Nanobody substitutions against a bacterial DUF3467 domain-containing protein

The nanobody covered a surface of strands and loops on a bacterial DUF3467 domain-containing protein, including the N-terminus, a loop bearing adjacent phenylalanines, and a stretch rich in threonines and charged side chains. All structures and outcomes here were computed, and none was confirmed by experiment.

Target sequence: MSTTTYFEENLYPPKYEDGKADKTKSPFTLDVAVSNFFGDSHQVYLRTTDENRKEITLHLTKEQAYSLAEALESAASYIGYDNT

Starting nanobody: QVQLVESGGGSVQAGGSLRLSCAASGRTDDISAMAWFRQAPGKERENVAVISRNGDYIYYAESVKGRFTISRDNAKNTVYLQMNSLKPEDTAVYYCAAMVRVYRGSGIYTYLDYWGQGTQVTVSS

This is the structural model for those sequences.
């Protein structure tokens, strides 16, 4: 098994009017992957794709992955309300 | 919904050459990259070479650089591995693999690896 995925969500741009998700726009599907498909060892990637097969795959070092996780936890903890 | 069929394996003496082929079928527009892996007896499967859909990314394992060449014929949805100057340590089952865009439902897409059944390469001294 070359690739394992974590987090698979459609993310949307914000609306100008209130800053919440603009579901009238095309989303990007974003995931986190661990894979050795592109080299001799497993690596961590942040990957996106959209309805037009546009794709971006970004390598994260182990340190960057831990730092991003910490940042997301901090951001989510800042708000005390449901922002859906 | 991608199928991969390898061919071209066989037995050769050290110093010889073989050319492996991998024909992809099905939803081939969803393939973003193709690769060759190999697995020798008692060893883990290892990446040998990778080529992206447009050919703008190519990777080779250090152990095969200068001896192996990966190439792609997009019109035929076929990837090749030209193996020159073969050594006994190249003996392995060679697998074709593809990174394929798949639909998960609810508007969610991801990329998963698909595999062929493998072809044996044996290099005798």
């Amino acid at each position: 098994m070359s690739t394992t995925t974590y987090f698979e969500e459609n993310l949307y741009p914000p609306k100008y009017e209130d800053g919440k998700a603009d579901k009238t726009k095309s989303p990007f599907t974003l995931d986190v992957a661990v894979s050795n498909f592109f080299g001799d060892s497993h690596q961590v990637y942040l990957r996106t794709t959209d309805e037009n097969r546009k794709e971006i795959t970004l390598h994260l070092t182990k340190e960057q992955a831990y730092s991003l996780a910490e940042a997301l936890e901090s951001a989510a903890s800042y708000i005390g309300y449901d922002n859906t | 919904q991608v199928q991969l069929v390898e061919s071209g394996g066989g037995s050769v003496q050290a110093g010889g050459s073989l050319r492996l082929s991998c024909a992809a079928s099905g939803r081939t527009d969803d393939i973003s990259a193709m690769a060759w892996f190999r697995q020798a007896p008692g060893k883990e499967r290892e990446n040998v070479a990778v080529i992206s859909r447009n050919g703008d990314y190519i990777y080779y394992a250090e152990s095969v650089k200068g001896r192996f060449t990966i190439s792609r014929d997009n019109a035929k949805n076929t990837v090749y591995l030209q193996m020159n100057s073969l050594k006994p340590e190249d003996t392995a089952v060679y697998y074709c693999a593809a990174m394929v865009r798949v639909y998960r439902g609810s508007g969610i897409y991801t990329y998963l690896d698909y595999w062929g059944q493998g072809t044996q390469v044996t290099v005798s001294s």

Numbering runs sequentially along each chain, with no antibody scheme. Residues belong to the nanobody unless marked as the target's. Each mutant was made from and compared with the current lead, initially the starting nanobody.

1. Y57->R and Y59->G changed CDR2. Y57 had packed against target F38 and hydrogen-bonded to its backbone, while Y59 lay on target G39 and bonded to the backbone of target D40. The mutant ranked about level with the lead, which was retained. Neither new residue held a steady contact, so these tyrosines seemed dispensable, although new packing of A97 on target F37 and Y111 on target R47 may have compensated.

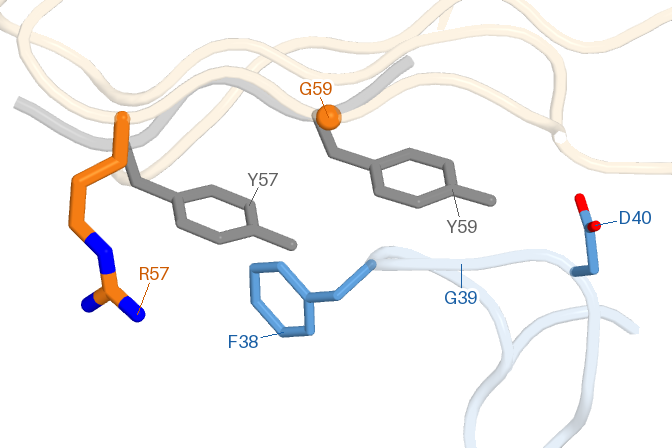
Y57->R and Y59->G near target F38, G39 and D40, with old side chains gray, new ones orange and target residues blue. In every panel, a dashed line is a polar contact in that particular model; the text follows the consensus of the predictions, so the two can differ.

2. G55->A altered a CDR2 residue with no steady contact. It came with Y111->P in CDR3, where the tyrosine had packed against and hydrogen-bonded to target T49 and E55, its backbone bonding to target R47. The pair was predicted to destabilize the complex, and no reliable pose emerged. Proline lacks both the aromatic ring and the backbone NH, making it the likelier cause.

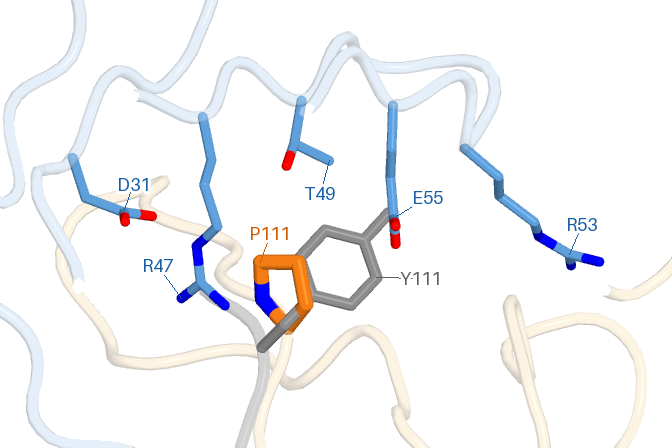
Y111->P near target R47, T49 and E55.

3. S106->D and Y109->F were both in CDR3. S106 had grazed target N10, and the backbone of Y109 had bonded to target T29. This mutant ranked lower, with its placement uncertain. Phenylalanine could in principle keep a backbone bond, so suspicion fell on the aspartate, which added negative charge near target E8 and E9.

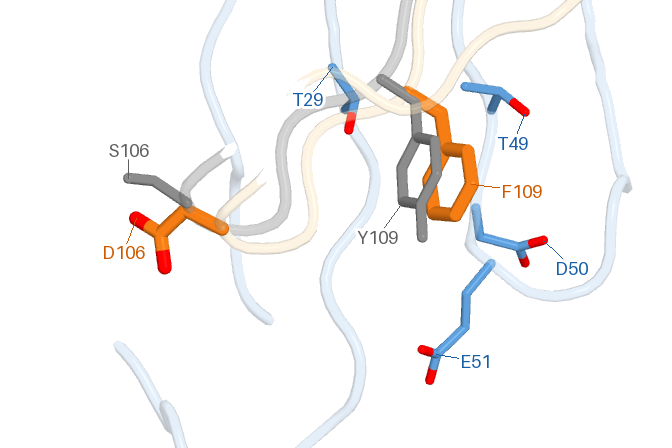
S106->D and Y109->F with target T29, T49, D50 and E51.

4. M99->H, R104->L, I108->R and D113->E were spread along CDR3. M99 had packed on target F37, R104 had formed a salt bridge with target E8, and I108 had rested against that same glutamate. D113 had hydrogen-bonded to target S2 and T3 and packed on target F37. Weaker binding was predicted, and the model settled on no clear pose. Losing the salt bridge or lengthening the closely fitted aspartate could each have contributed.

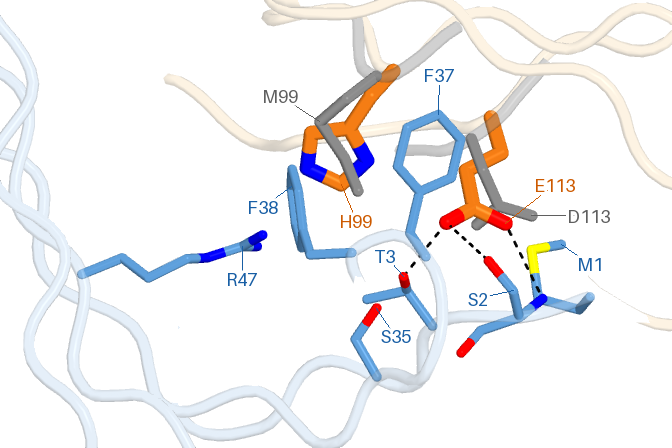
M99->H and D113->E near target S2, T3, F37 and F38.

5. S32->L, at a CDR1 position that brushed target E55, was combined with Y57->Q, Y111->N and D113->Y. The last three replaced residues that had met target F38, the target strand around T49, and the target N-terminus, respectively. The mutant ranked far lower and could not be placed reliably. Since Y57 had already been replaced without net cost, shrinking residue 111 and enlarging residue 113 were more plausible causes.

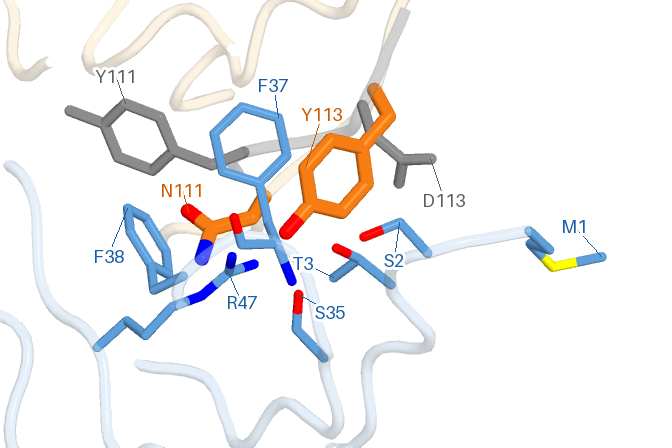
Y111->N and D113->Y, overlaid on the earlier pose, with target S2, T3, F37 and R47.

6. M34->I in CDR1 and S106->T replaced residues in marginal contact with target F37 and N10, respectively. Alongside them, Y111->L removed the ring lying on target T49 and E55, and D113->S removed the carboxylate at target S2 and T3. The combination was computed to be strongly unfavorable, leaving no trustworthy pose. Leucine and serine may have been too small to reproduce the original contacts.

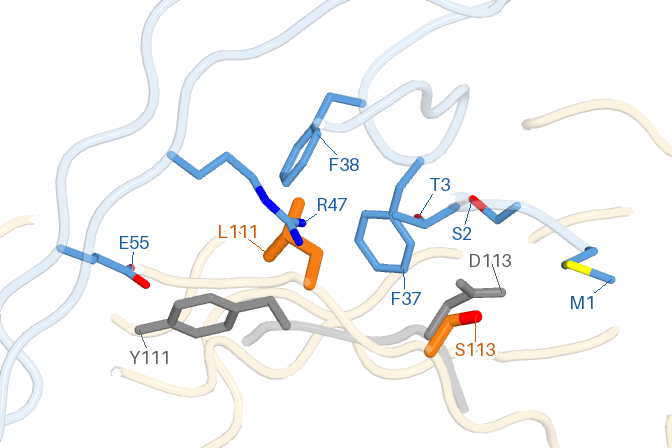
Y111->L and D113->S, overlaid on the earlier pose, with target S2, T3, R47 and E55.

7. D30->W and D113->R replaced two aspartates: D30 in CDR1 had formed a salt bridge with target R53, and D113 had bonded to the target N-terminus. A large reduction in affinity was expected, and the binding geometry was unresolved. Tryptophan could not supply the ion pair, and arginine offered hydrogen-bond donors where acceptors had been, so both substitutions were suspect.

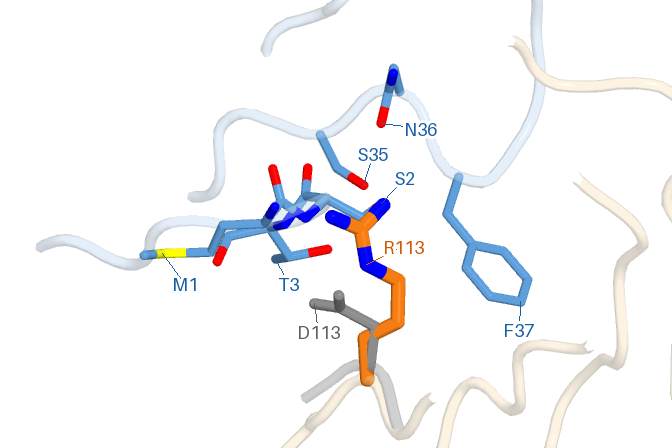
D113->R, overlaid on the earlier pose, near target M1, S2, T3 and F37.

8. A35->M and A98->I enlarged alanines that had, respectively, packed on and grazed target F37. They came with R104->N and Y109->H, at the salt bridge to target E8 and the backbone bond to target T29. The mutant was predicted to bind much more weakly and had no dependable pose. Crowding around target F37 was one possible reason, and loss of the positive charge another.

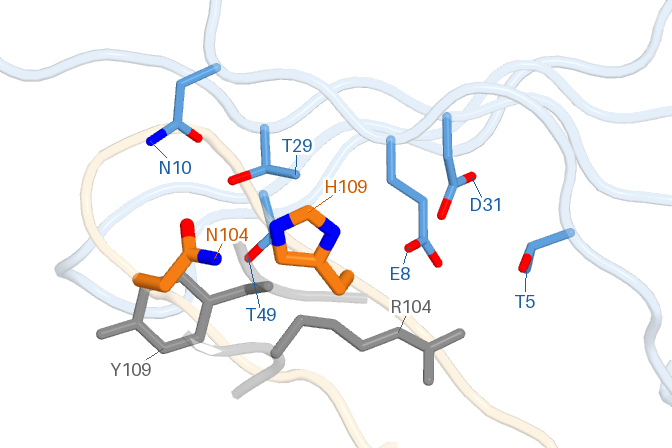
R104->N and Y109->H, overlaid on the earlier pose, with target E8, N10, T29 and D31.

9. Y59->F, A97->G, Y109->F and T110->I came together. Y59 had met target G39 and D40, A97 at the base of CDR3 had skimmed target F37, and Y109 had bonded to target T29. T110 had hydrogen-bonded to target E8, D31 and R47. The mutant ranked higher and became the current lead, carrying all four forward. F59 packed on target G39 and D40, F109 kept the backbone bond, and I110 packed on target E8 and D31. Framework W115 now reached target F37, perhaps through room left by G97, while Y111 lost its hydrogen bonds to target T49 and E55. Better nonpolar packing apparently outweighed the lost polar contacts, though no single substitution could be credited.

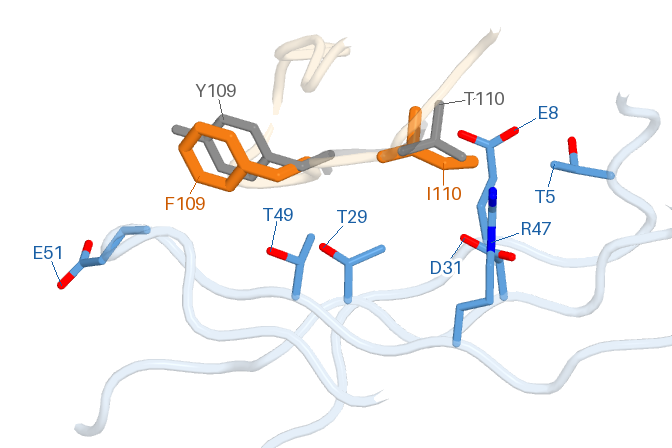
Y109->F and T110->I near target E8, T29, D31 and R47.

10. A33->W enlarged a CDR1 residue in light contact with target F37 and F38, and F109->S shrank the residue whose backbone bonded to target T29. The pair was computed to be unfavorable. W33 did pack on both target phenylalanines, but S109 lost the backbone bond, and framework F37 and N47 lost their contacts with target N36 while picking up others. The ring at 109 may have steadied CDR3, or the tryptophan may have displaced the target loop.

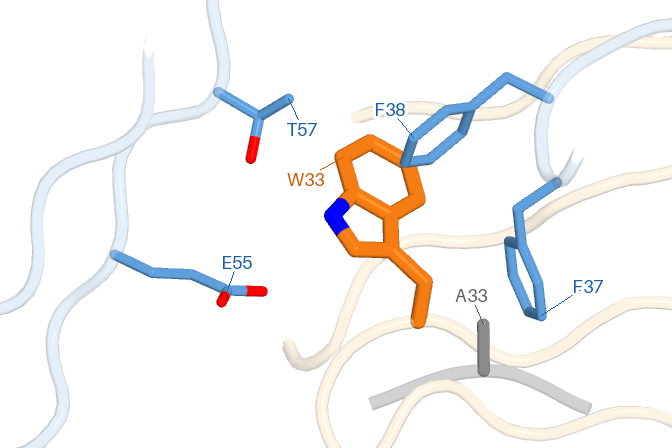
A33->W near target F37 and F38.

11. G97->A restored the original residue at a position just touching target F37, and R104->K changed the partner of target E8. Together they were expected to reduce affinity. K104 kept the salt bridge, but W115 no longer packed on target F37. This supported the idea that glycine at 97 made room for W115, without isolating it.

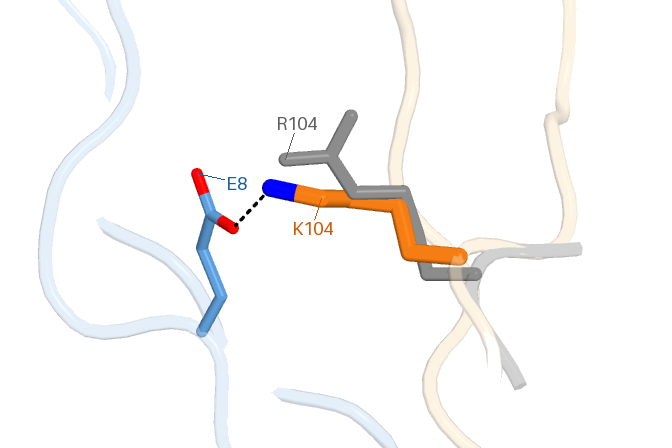
R104->K beside target E8.

12. R101->K replaced a CDR3 arginine that had bonded to the backbone of target D50 and packed on target R53, despite their like charges. S106->V changed a residue whose backbone now bonded to target N10. The mutant ranked much lower, without a credible pose. Lysine kept the positive charge while giving up arginine's flat packing surface, and branched valine may have strained the loop.

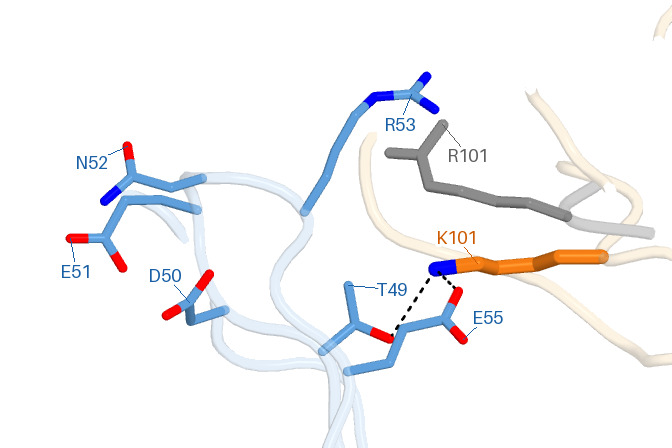
R101->K near target D50, E51 and R53.

13. Y57->D, R101->D, I108->S and F109->K put polar or charged groups at four positions. Y57 had contacted target F38, R101 target D50 and R53, I108 (lightly) target E8, N10 and T29, and F109 target T29. Marked destabilization of the complex was predicted, and the pose was indeterminate. Aspartate at 101 could have complemented target R53, but it would also sit near target D50 and E51, and the set removed much packing surface.

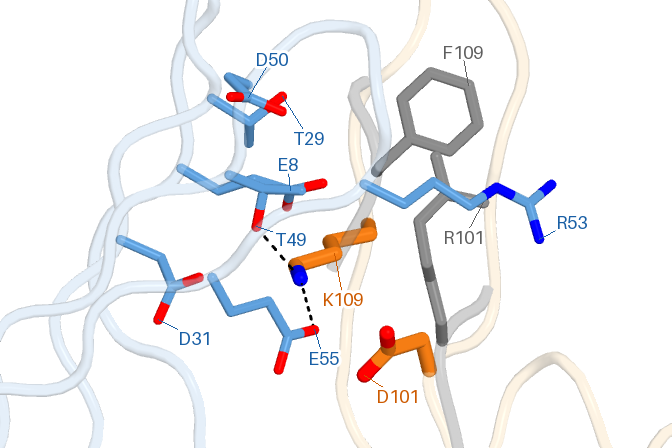
R101->D and F109->K with target T29, D31, D50 and R53.

14. S106->N and F109->Y altered residues whose backbones bonded to target N10 and T29. I110->F and Y111->V changed the packing on target E8 and D31 and on target T49 and E55, respectively. The outcome was computed to be highly unfavorable, and no pose was well supported. Tyrosine at 109 had been accommodated at the start, which pointed toward the other three, including another loss of the Y111 ring.

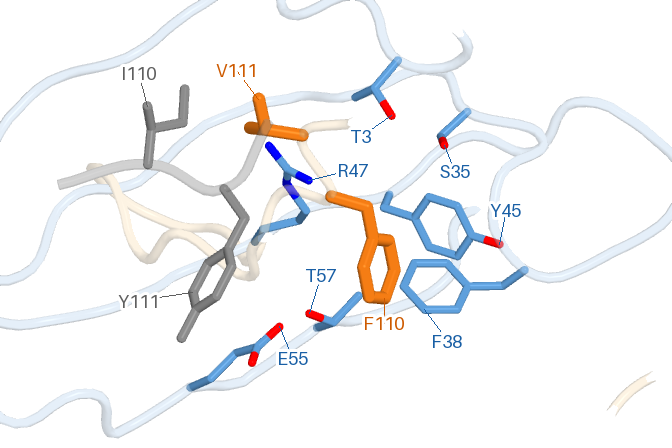
I110->F and Y111->V, overlaid on the earlier pose, with target F38, Y45, R47 and E55.

15. R101->W replaced the arginine lying against target D50 and R53, and R104->K again changed the partner of target E8. This mutant was predicted to bind far more tightly and became the current lead, with both substitutions kept. W101 preserved the bond to the target D50 backbone and packed on target E51 and R53, while K104 maintained the salt bridge. F109 gained packing on target D50, and Y111 bonded to the backbone of target R53. Tryptophan was the likelier driver, offering a broad ring and a hydrogen-bond donor without repelling target R53, but it was never tried alone.

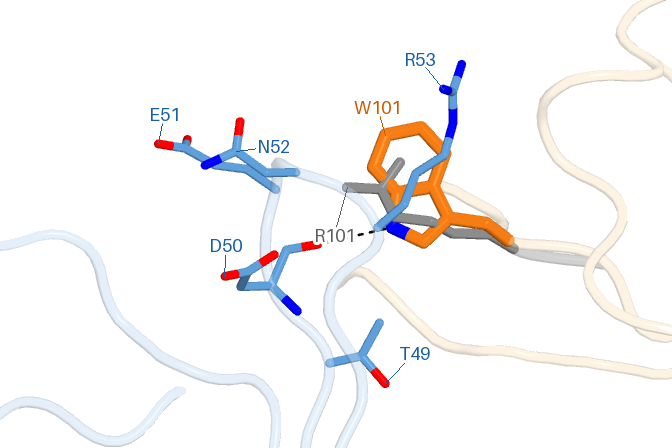
R101->W near target D50, E51 and R53.

16. F59->Y returned a hydroxyl to the ring packed on target G39 and D40, and I108->L reshaped the side chain lying on target E9, N10 and T29. The mutant ranked lower and was not kept. Y59 regained its bond to the target D40 backbone and L108 touched the same residues as before, so the contacts did not explain the decline.

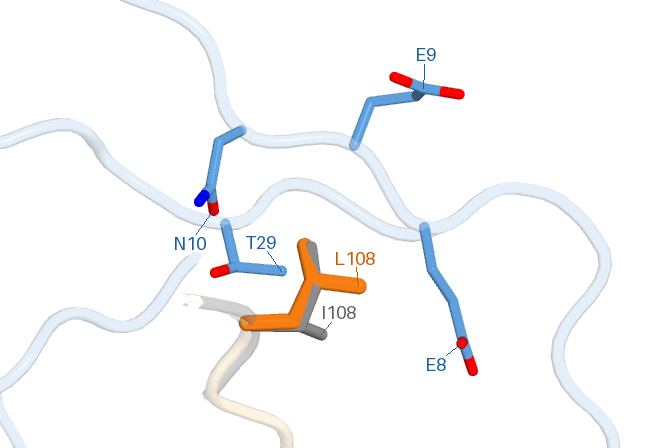
I108->L near target E8, E9, N10 and T29.

The best design overall was mutant 15, carrying Y59->F, A97->G, R101->W, R104->K, Y109->F and T110->I. It ranked far higher than the starting nanobody, and its interface was modelled with confidence.

Final nanobody: QVQLVESGGGSVQAGGSLRLSCAASGRTDDISAMAWFRQAPGKERENVAVISRNGDYIFYAESVKGRFTISRDNAKNTVYLQMNSLKPEDTAVYYCGAMVWVYKGSGIFIYLDYWGQGTQVTVSS

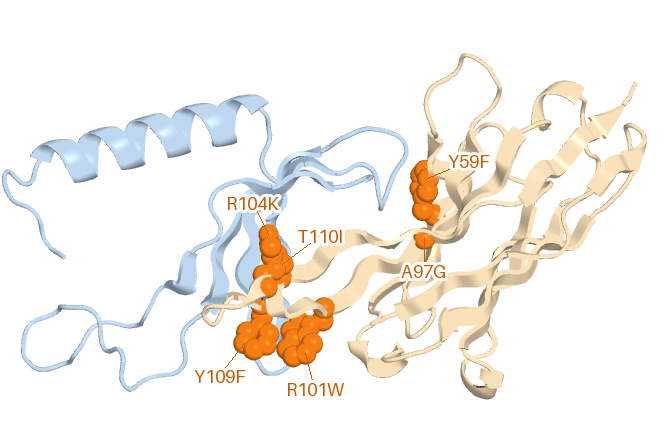
The final complex, with the target pale blue, the nanobody pale orange and side chains that differ from the start as orange spheres.

The predictions favored a nonpolar cradle for target F37 and F38, built from A33, A35, F37, V50, M99 and W115, with glycine at 97 and with N47 bonding to the target loop's backbone. In CDR3 they favored tryptophan at 101 against target E51 and R53, a positive residue at 104 for target E8, and hydrophobic side chains at 108 to 110, with backbone bonds to target N10 and T29. The best design also retained Y111 across target T49 and E55, D113 at the target N-terminus, and D30 opposite target R53. The CDR2 positions 57 and 59 appeared more tolerant.

The predictions argued against replacing S106, Y111 or D113, removing the charge at 104, putting lysine or aspartate at 101, giving up a six-membered aromatic ring at 109, or enlarging the alanines around target F37. Because every mutant combined substitutions, these preferences remained inferences.